Side-chain swaps in a minibinder against Photorhabdus chorismate mutase

The surface this binder covers on Photorhabdus chorismate mutase consists of a methionine-containing loop and the helices around it, where hydrophobic side chains sit among charged ones. The binder has 67 residues, forming three helices and a short tail. All structures and changes in binding described here come from computation, and none has been checked by experiment.

Target sequence: MTKSEYMTLSMINKQDILQPHRESLDVINMQILTLLSERMKICMKIAEIKAEQDIPMMQPQRITSLLDILRDKSTDFGLRPEYTELVFRLVIEETCRQEEELIDQLLREKKNNNENIAH

Starting binder: MNYEGMSAEELKDLFYSRVEEAEKAGETETAHKYRKEFSRLLDRYAKNPENEDRVFEIKYGLYDGAV

Predicted complex (target, then binder):
């Protein structure tokens, strides 16, 4: 085997070593998207139910309780508490923004329906 | 009402009671309006990094969809 052939085969082996790990990350990334999607759907369903049944929306202690639990659990999962908290702050921010948009839409639909009935 | 000079905690006590009263009265549009106004006032406090963590918890305690 020539030196050139050995170097070529060695490079091919190095590329193969990483490929299973890249494929695992691809799977994990899709699982993260799936969980974020399911979490959003549940939150929007809860908001819709509360709006339909006139249940109070405000939950002043749930954010604090959630963040406390996440900080306490992070090191058990091998994660820094500060990192985990920042991730969930982004999740919470987007969820609340979409809740606000949902309530705006429901209020507009209620007003439009009342105007049509009165005519 | 003048909110200048109030702490984030004093604003929390004031606006949480306003939103709670509106929700108990079934005045959903009024409660939603208060949540939006309060959130905007709190964004000013969040510009100071010392307040960011406290403001986050107060602001998003106004909404249920976060949890």
């Amino acid at each position: 085997m020539t030196k050139s052939e050995y170097m070529t085969l060695s490079m091919i082996n190095k590329q193969d070593i990483l490929q299973p790990h890249r494929e695992s990350l691809d799977v994990i990334n899709m699982q993260i998207l799936t969980l974020l999607s399911e979490r959003m759907k549940i939150c929007m369903k809860i908001a819709e139910i509360k709006a339909e049944q006139d249940i109070p929306m405000m939950q002043p202690q749930r954010i604090t309780s959630l963040l406390d639990i996440l900080r306490d659990k992070s090191t058990d999962f091998g994660l820094r508490p500060e990192y985990t908290e920042l991730v969930f702050r982004l999740v919470i921010e987007e969820t609340c923004r979409q809740e606000e948009e949902l309530i705006d839409q429901l209020l507009r639909e209620k007003k439009n329906n009342n105007e049509n009935i009165a005519h | 009402m003048n909110y200048e000079g109030m702490s984030a905690e004093e604003l929390k006590d004031l606006f949480y009671s306003r939103v709670e009263e509106a929700e108990k009265a079934g005045e959903t549009e009024t409660a939603h309006k208060y949540r939006k106004e309060f959130s905007r006032l709190l964004d000013r406090y969040a510009k100071n990094p010392e307040n960011e963590d406290r403001v986050f918890e107060i602001k998003y305690g106004l909404y249920d969809g976060a949890v």

Every swap is in the binder, and target residues are identified as such. Each mutant is compared with the parent sequence, meaning the best design up to that point.

1. Y63P replaces a tyrosine at the end of helix 3 that lies against target C96 and E99. The predicted effect is negative, and the starting design remains the parent. The mutant cannot be placed reliably on the target. Proline removes both the aromatic ring and the backbone NH, so it probably costs packing and distorts the end of the helix.

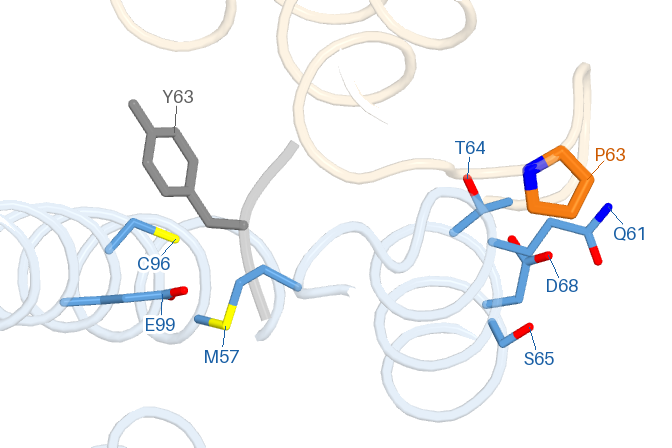
Y63P overlaid on the parent's pose near target C96 and E99, with the old side chain gray, the new one orange and target residues blue. These views use one predicted model apiece and draw its polar contacts as dashes; the text counts only contacts that most of the models share.

2. V19I, G61A and D64G come together. V19 in helix 1 touches target M58, and G61 in helix 3 shares a backbone hydrogen bond with target Q59. D64, in the tail, forms a salt bridge with target K50, touches Q59 and hydrogen-bonds through its backbone to M57 and E99. The modelled interaction gets much stronger, and this becomes the parent sequence. I19 and A61 keep their predecessors' contacts, while G64 keeps only the bond to target M57. Glycine may help the tail settle against the target loop, and alanine may steady the helix, but this mutant cannot separate their contributions.

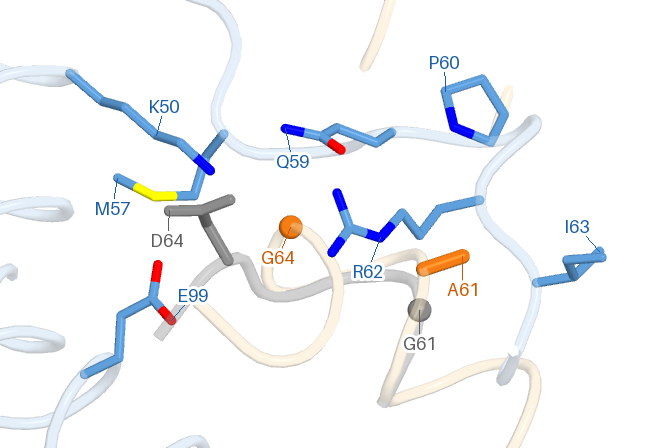
D64G and G61A with target K50, M57, Q59 and E99.

3. E20A, H32Y and E57R change one position in each helix. E20 grazes target M58 and P60, and E57 grazes target T64. H32 is more involved, resting on target E100, I103 and L107 and hydrogen-bonding to D104. The predicted effect is strongly negative, and no dependable pose emerges. Tyrosine may be too large for the histidine's site, though either of the other swaps could be responsible.

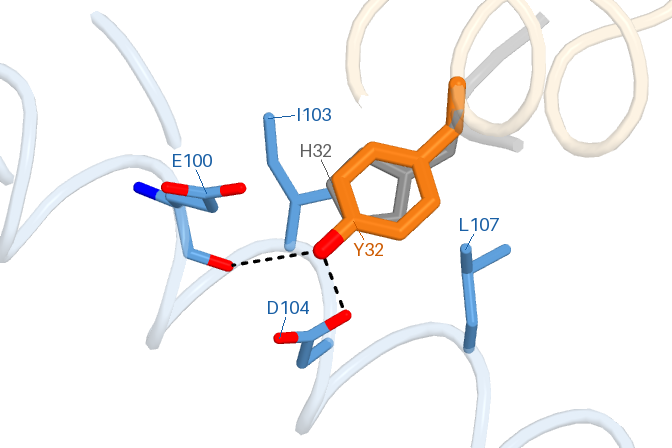
H32Y with target E100, I103, D104 and L107.

4. G64D puts aspartate back where glycine has a backbone hydrogen bond to target M57. The modelled interaction gets weaker. D64 recovers its salt bridge with target K50 and its backbone bond to E99, but the M57 bond goes, and the binder's Y16 and F56 lose some packing. This isolates glycine as part of the gain in mutant 2. A good fit of the backbone seems to be worth more here than a charge pair.

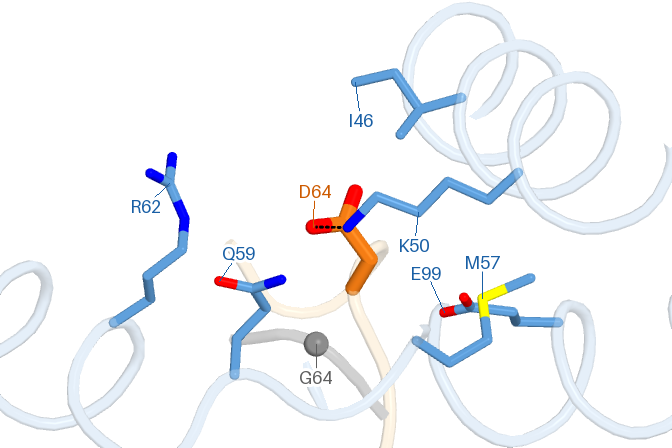
G64D with target K50, M57, Q59 and E99.

5. R35L changes a helix 2 arginine that leans on target M57, and A61T changes the alanine whose backbone bonds to target Q59. Together they make the modelled interaction far weaker, leaving the binder's position uncertain. Threonine branches close to the backbone and suits helices poorly, so it might disturb the Q59 bond. The loss of the arginine could matter too.

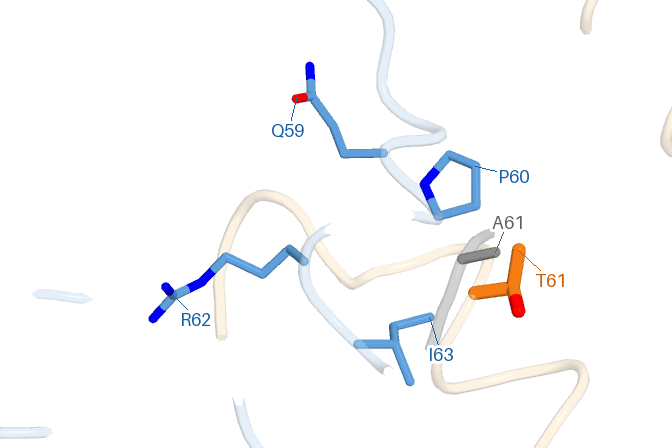
A61T with target Q59, P60, R62 and I63.

6. G64F places an aromatic ring on the tail residue that bonds to the backbone of target M57. The predicted effect is large and negative, with no trustworthy model of the complex. Since aspartate also does worse than glycine, the likely explanation is that this spot needs very little bulk, or a backbone shape that glycine adopts most easily.

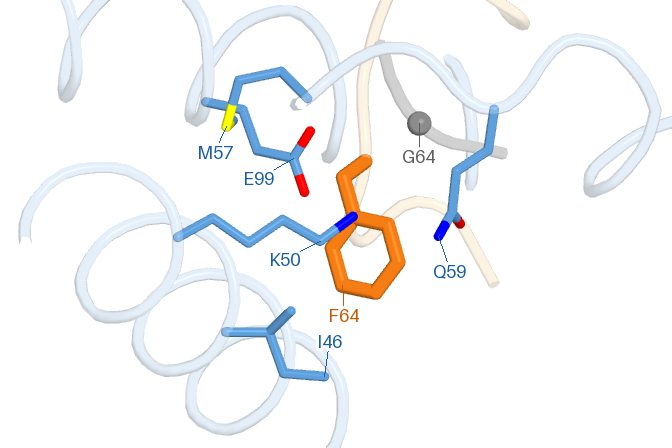
G64F with target I46, K50, M57, Q59 and E99.

7. L62K swaps a helix 3 leucine that sits against target M58. The modelled interaction weakens sharply, and the binder finds no convincing placement. The binder's Y16 and I19 also gather around that methionine, so lysine probably brings a charge into a hydrophobic cluster with nothing to balance it.

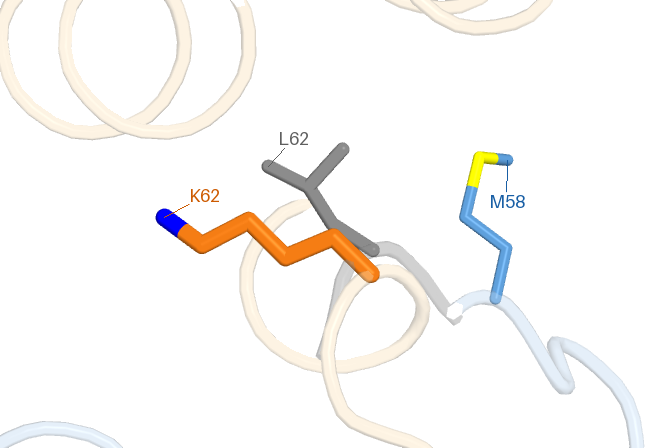
L62K beside target M58.

8. H32K replaces the histidine that contacts target E100, I103 and L107 and hydrogen-bonds to D104. Its predicted effect is strongly negative, and the pose becomes unreliable. Lysine looks like a natural partner for the two acids, but the site is partly hydrophobic. A compact ring that can both pack and hydrogen-bond apparently suits it better than a flexible charged chain.

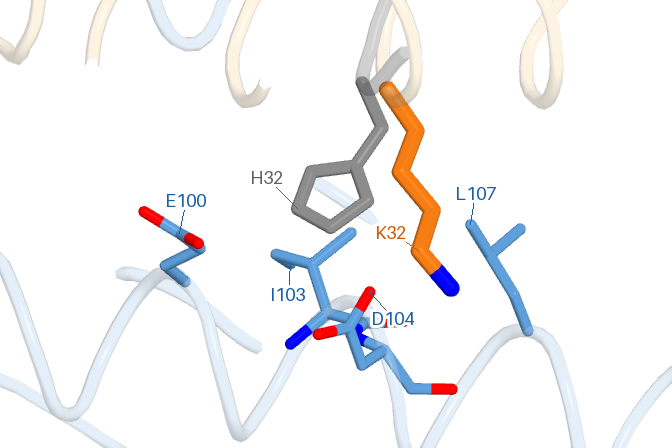
H32K overlaid on the parent's pose, with target E100, I103, D104 and L107.

9. G64S and A66W both alter the tail, where G64 bonds to target M57 and A66 only brushes target R39, C43 and I92. The modelled interaction gets weaker. S64 hydrogen-bonds to target K50 and E99, and W66 reaches target I63, L66 and I92. However, the M57 backbone bond disappears, and the binder's F56 and Y60 lose some contacts. The new side chains may be making their contacts at the expense of the tail's backbone fit.

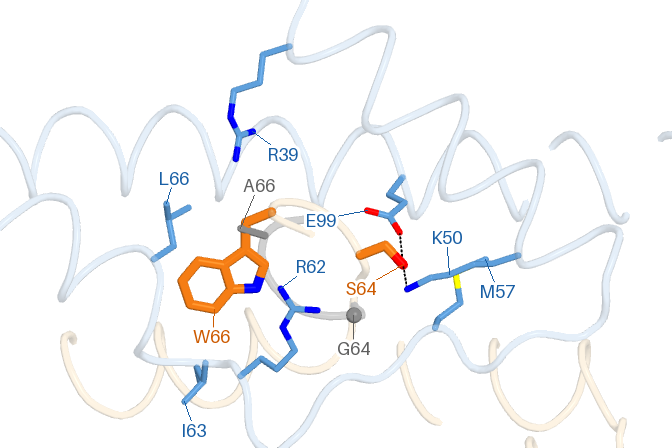
A66W and G64S with target K50, M57, I63, L66 and E99.

10. E23R reverses the charge of a helix 1 glutamate that touches target P56 and hydrogen-bonds to the backbone of M57 and M58. The predicted effect is negative. Arginine still touches target P56 but makes neither hydrogen bond. A carboxylate can accept hydrogen bonds from backbone NH groups, whereas arginine's side chain is a donor, which probably explains the loss.

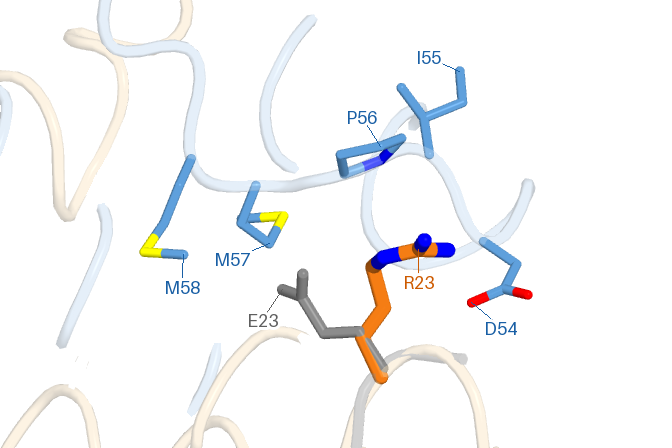
E23R with target P56, M57 and M58.

11. E29F changes a helix 2 glutamate in light contact with target L107, and A61Q lengthens the residue that bonds to the backbone of target Q59. The modelled interaction is much weaker, and no clear binding position is found. As with threonine in mutant 5, a larger residue at 61 may crowd the target loop, but both mutants carry a second swap that could be the cause.

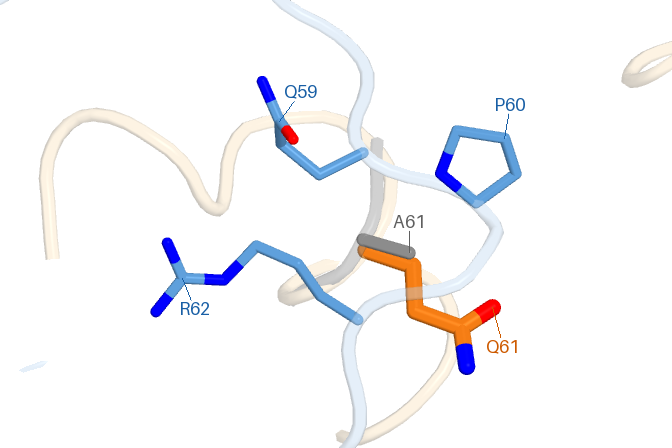
A61Q with target Q59, P60 and R62.

12. E20A and K59E affect two peripheral residues: E20 skims target M58 and P60, and K59 in helix 3 skims target C96. The predicted effect is heavily negative, with no reliable pose. Such slight contacts do not explain it. A new glutamate may be repelled by target acids such as E93, although E20A, also present in mutant 3, cannot be ruled out.

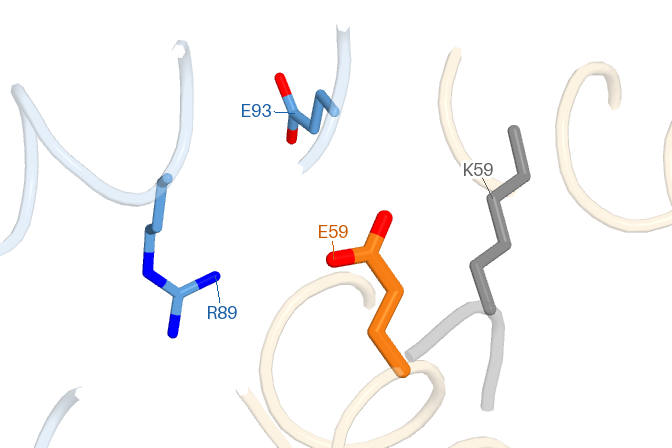
K59E overlaid on the parent's pose, with target R89 and E93.

13. G64S and A66W return, joined by V67L. In the parent, G64 bonds to target M57, A66 brushes target R39, C43 and I92, and V67 lies loosely by target R39, C43, I46 and K50. The modelled interaction gets weaker. S64 touches target K50 and M57 but loses the M57 backbone bond, W66 meets target I92 and T95, and L67 hardly reaches target L66. The binder's E23 also loses its bond to target M58, suggesting that a bulkier tail disturbs the hold on the loop.

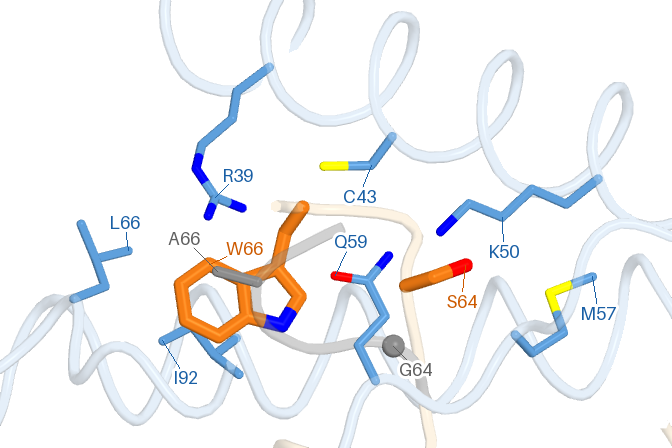
A66W and G64S with target R39, C43, K50, M57 and I92.

14. E20Q, A66L and V67I all replace lightly engaged residues, with E20 near target M58 and P60 and the tail pair near target R39 and C43. Here the predicted effect is negative. Q20 now rests on target M58, L66 on the target's own L66, and I67 on target C43 and T95, while the binder's F56 and Y60 leave target T64. The contacts give no clear cause, but again a larger tail comes with no predicted benefit.

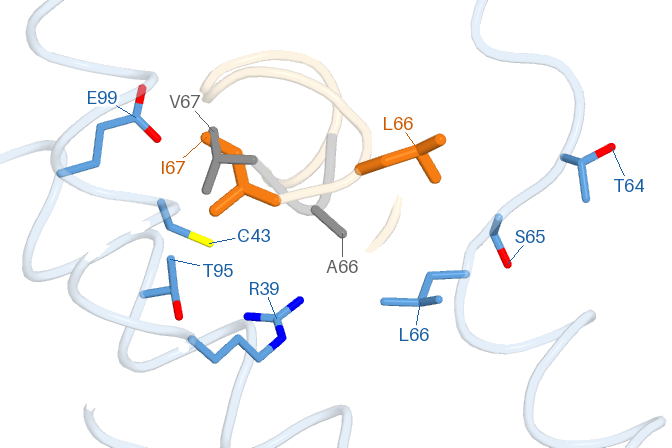
V67I and A66L with target R39, C43, L66 and T95.

15. E57Y replaces the helix 3 glutamate that just reaches target T64. The modelled interaction becomes far stronger, and the mutant takes over as the parent sequence. Y57 lies across target I63, T64 and L67 and hydrogen-bonds to E85. Elsewhere, the binder's T28 gains contacts with target A51 and D54, while F56 and Y60 give up target T64. The ring probably covers a largely hydrophobic patch that glutamate could not use.

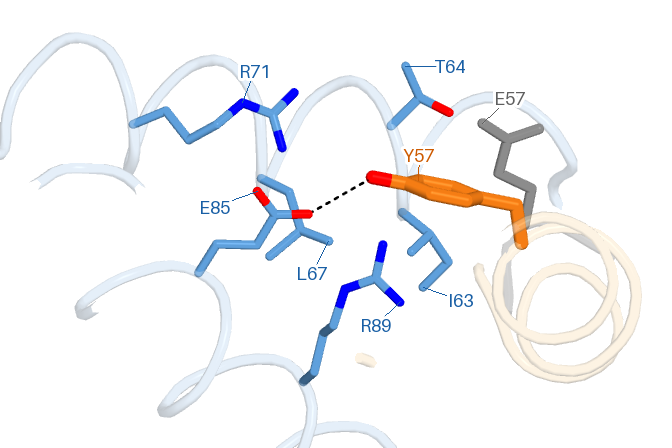
E57Y with target I63, T64, L67 and E85.

16. A8L and E21S change two helix 1 residues that have no consistent contact with the target. The predicted effect is positive, and both are carried into the parent sequence. Neither new residue makes a steady contact, so the gain is unexplained and may arise within the binder itself. R35 leaves target M57 and Y57 loses its bond to target E85, which suggests that the tyrosine matters mainly for its packing.

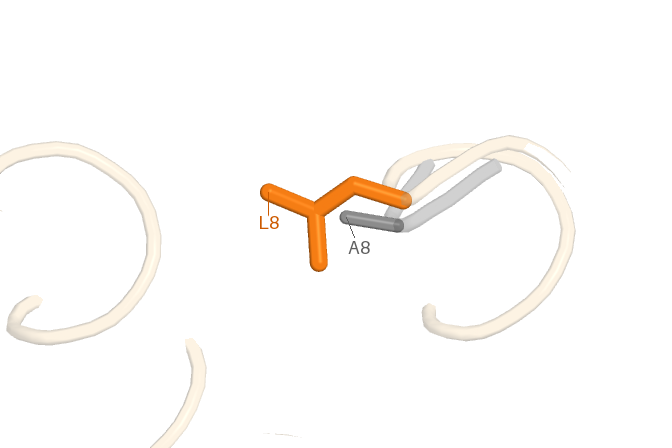
A8L, with no target residue close enough to be drawn.

17. Y57E and A61G restore two starting residues. Y57 covers target I63, T64 and L67, while A61 bonds to the backbone of target Q59 and now touches P60. The modelled interaction gets much weaker, so the parent is unchanged. E57 only grazes target P60, I63 and T64, and G61 keeps the Q59 bond but loses the P60 contact. Given mutant 15, losing the ring probably accounts for much of the drop, while the alanine's share remains unknown.

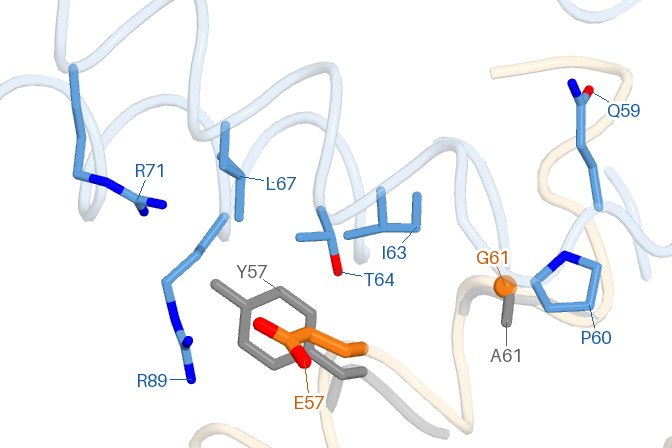
A61G and Y57E with target Q59, P60, I63, T64 and L67.

The best design overall is mutant 16, which carries A8L, V19I, E21S, E57Y, G61A and D64G. Its interface is modelled with confidence, and its predicted binding is much stronger than that of the starting design.

Final binder: MNYEGMSLEELKDLFYSRIESAEKAGETETAHKYRKEFSRLLDRYAKNPENEDRVFYIKYALYGGAV

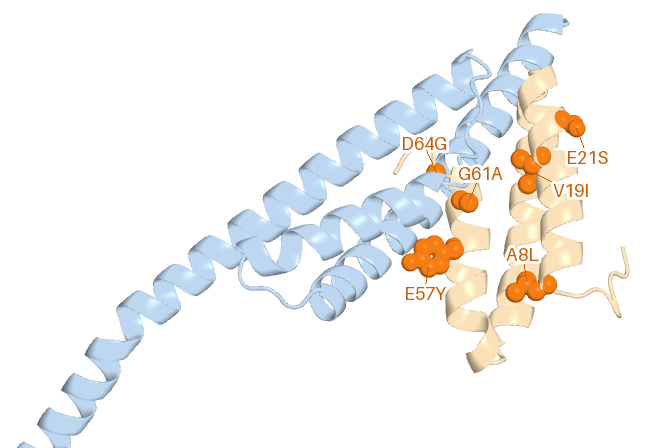
The final complex, with the target pale blue, the binder pale orange and side chains that differ from the start as orange spheres.

For this target, the predictions favor an aromatic face on helix 3. The binder's F56, Y57 and Y60 cover the patch around target I63, L67 and I92, and Y63 rests on target C96 and E99. The tyrosine at 57 gives the clearest predicted gain from a single swap.

Along the target loop, the models favor hydrophobic residues around M58 (binder Y16, I19 and L62) and a hydrogen-bond acceptor at binder position 23. They also favor glycine at 64, bonded to the backbone of target M57, and probably a small residue at 61, bonded to target Q59. On helix 2, histidine at 32 suits the mixed surface of target E100, I103, D104 and L107. The binder's K36, R40 and D53 form salt bridges with target D104, E100 and R89 respectively, though none is tested by a swap.

The predictions argue against proline at 63, lysine at 32 or 62, arginine at 23 and added bulk at 64. Larger residues at 61, 66 and 67 also appear only in mutants with weaker predicted binding, but always alongside other swaps. An extra contact or salt bridge does not seem worth having if it costs a hydrogen bond to the backbone of the target loop.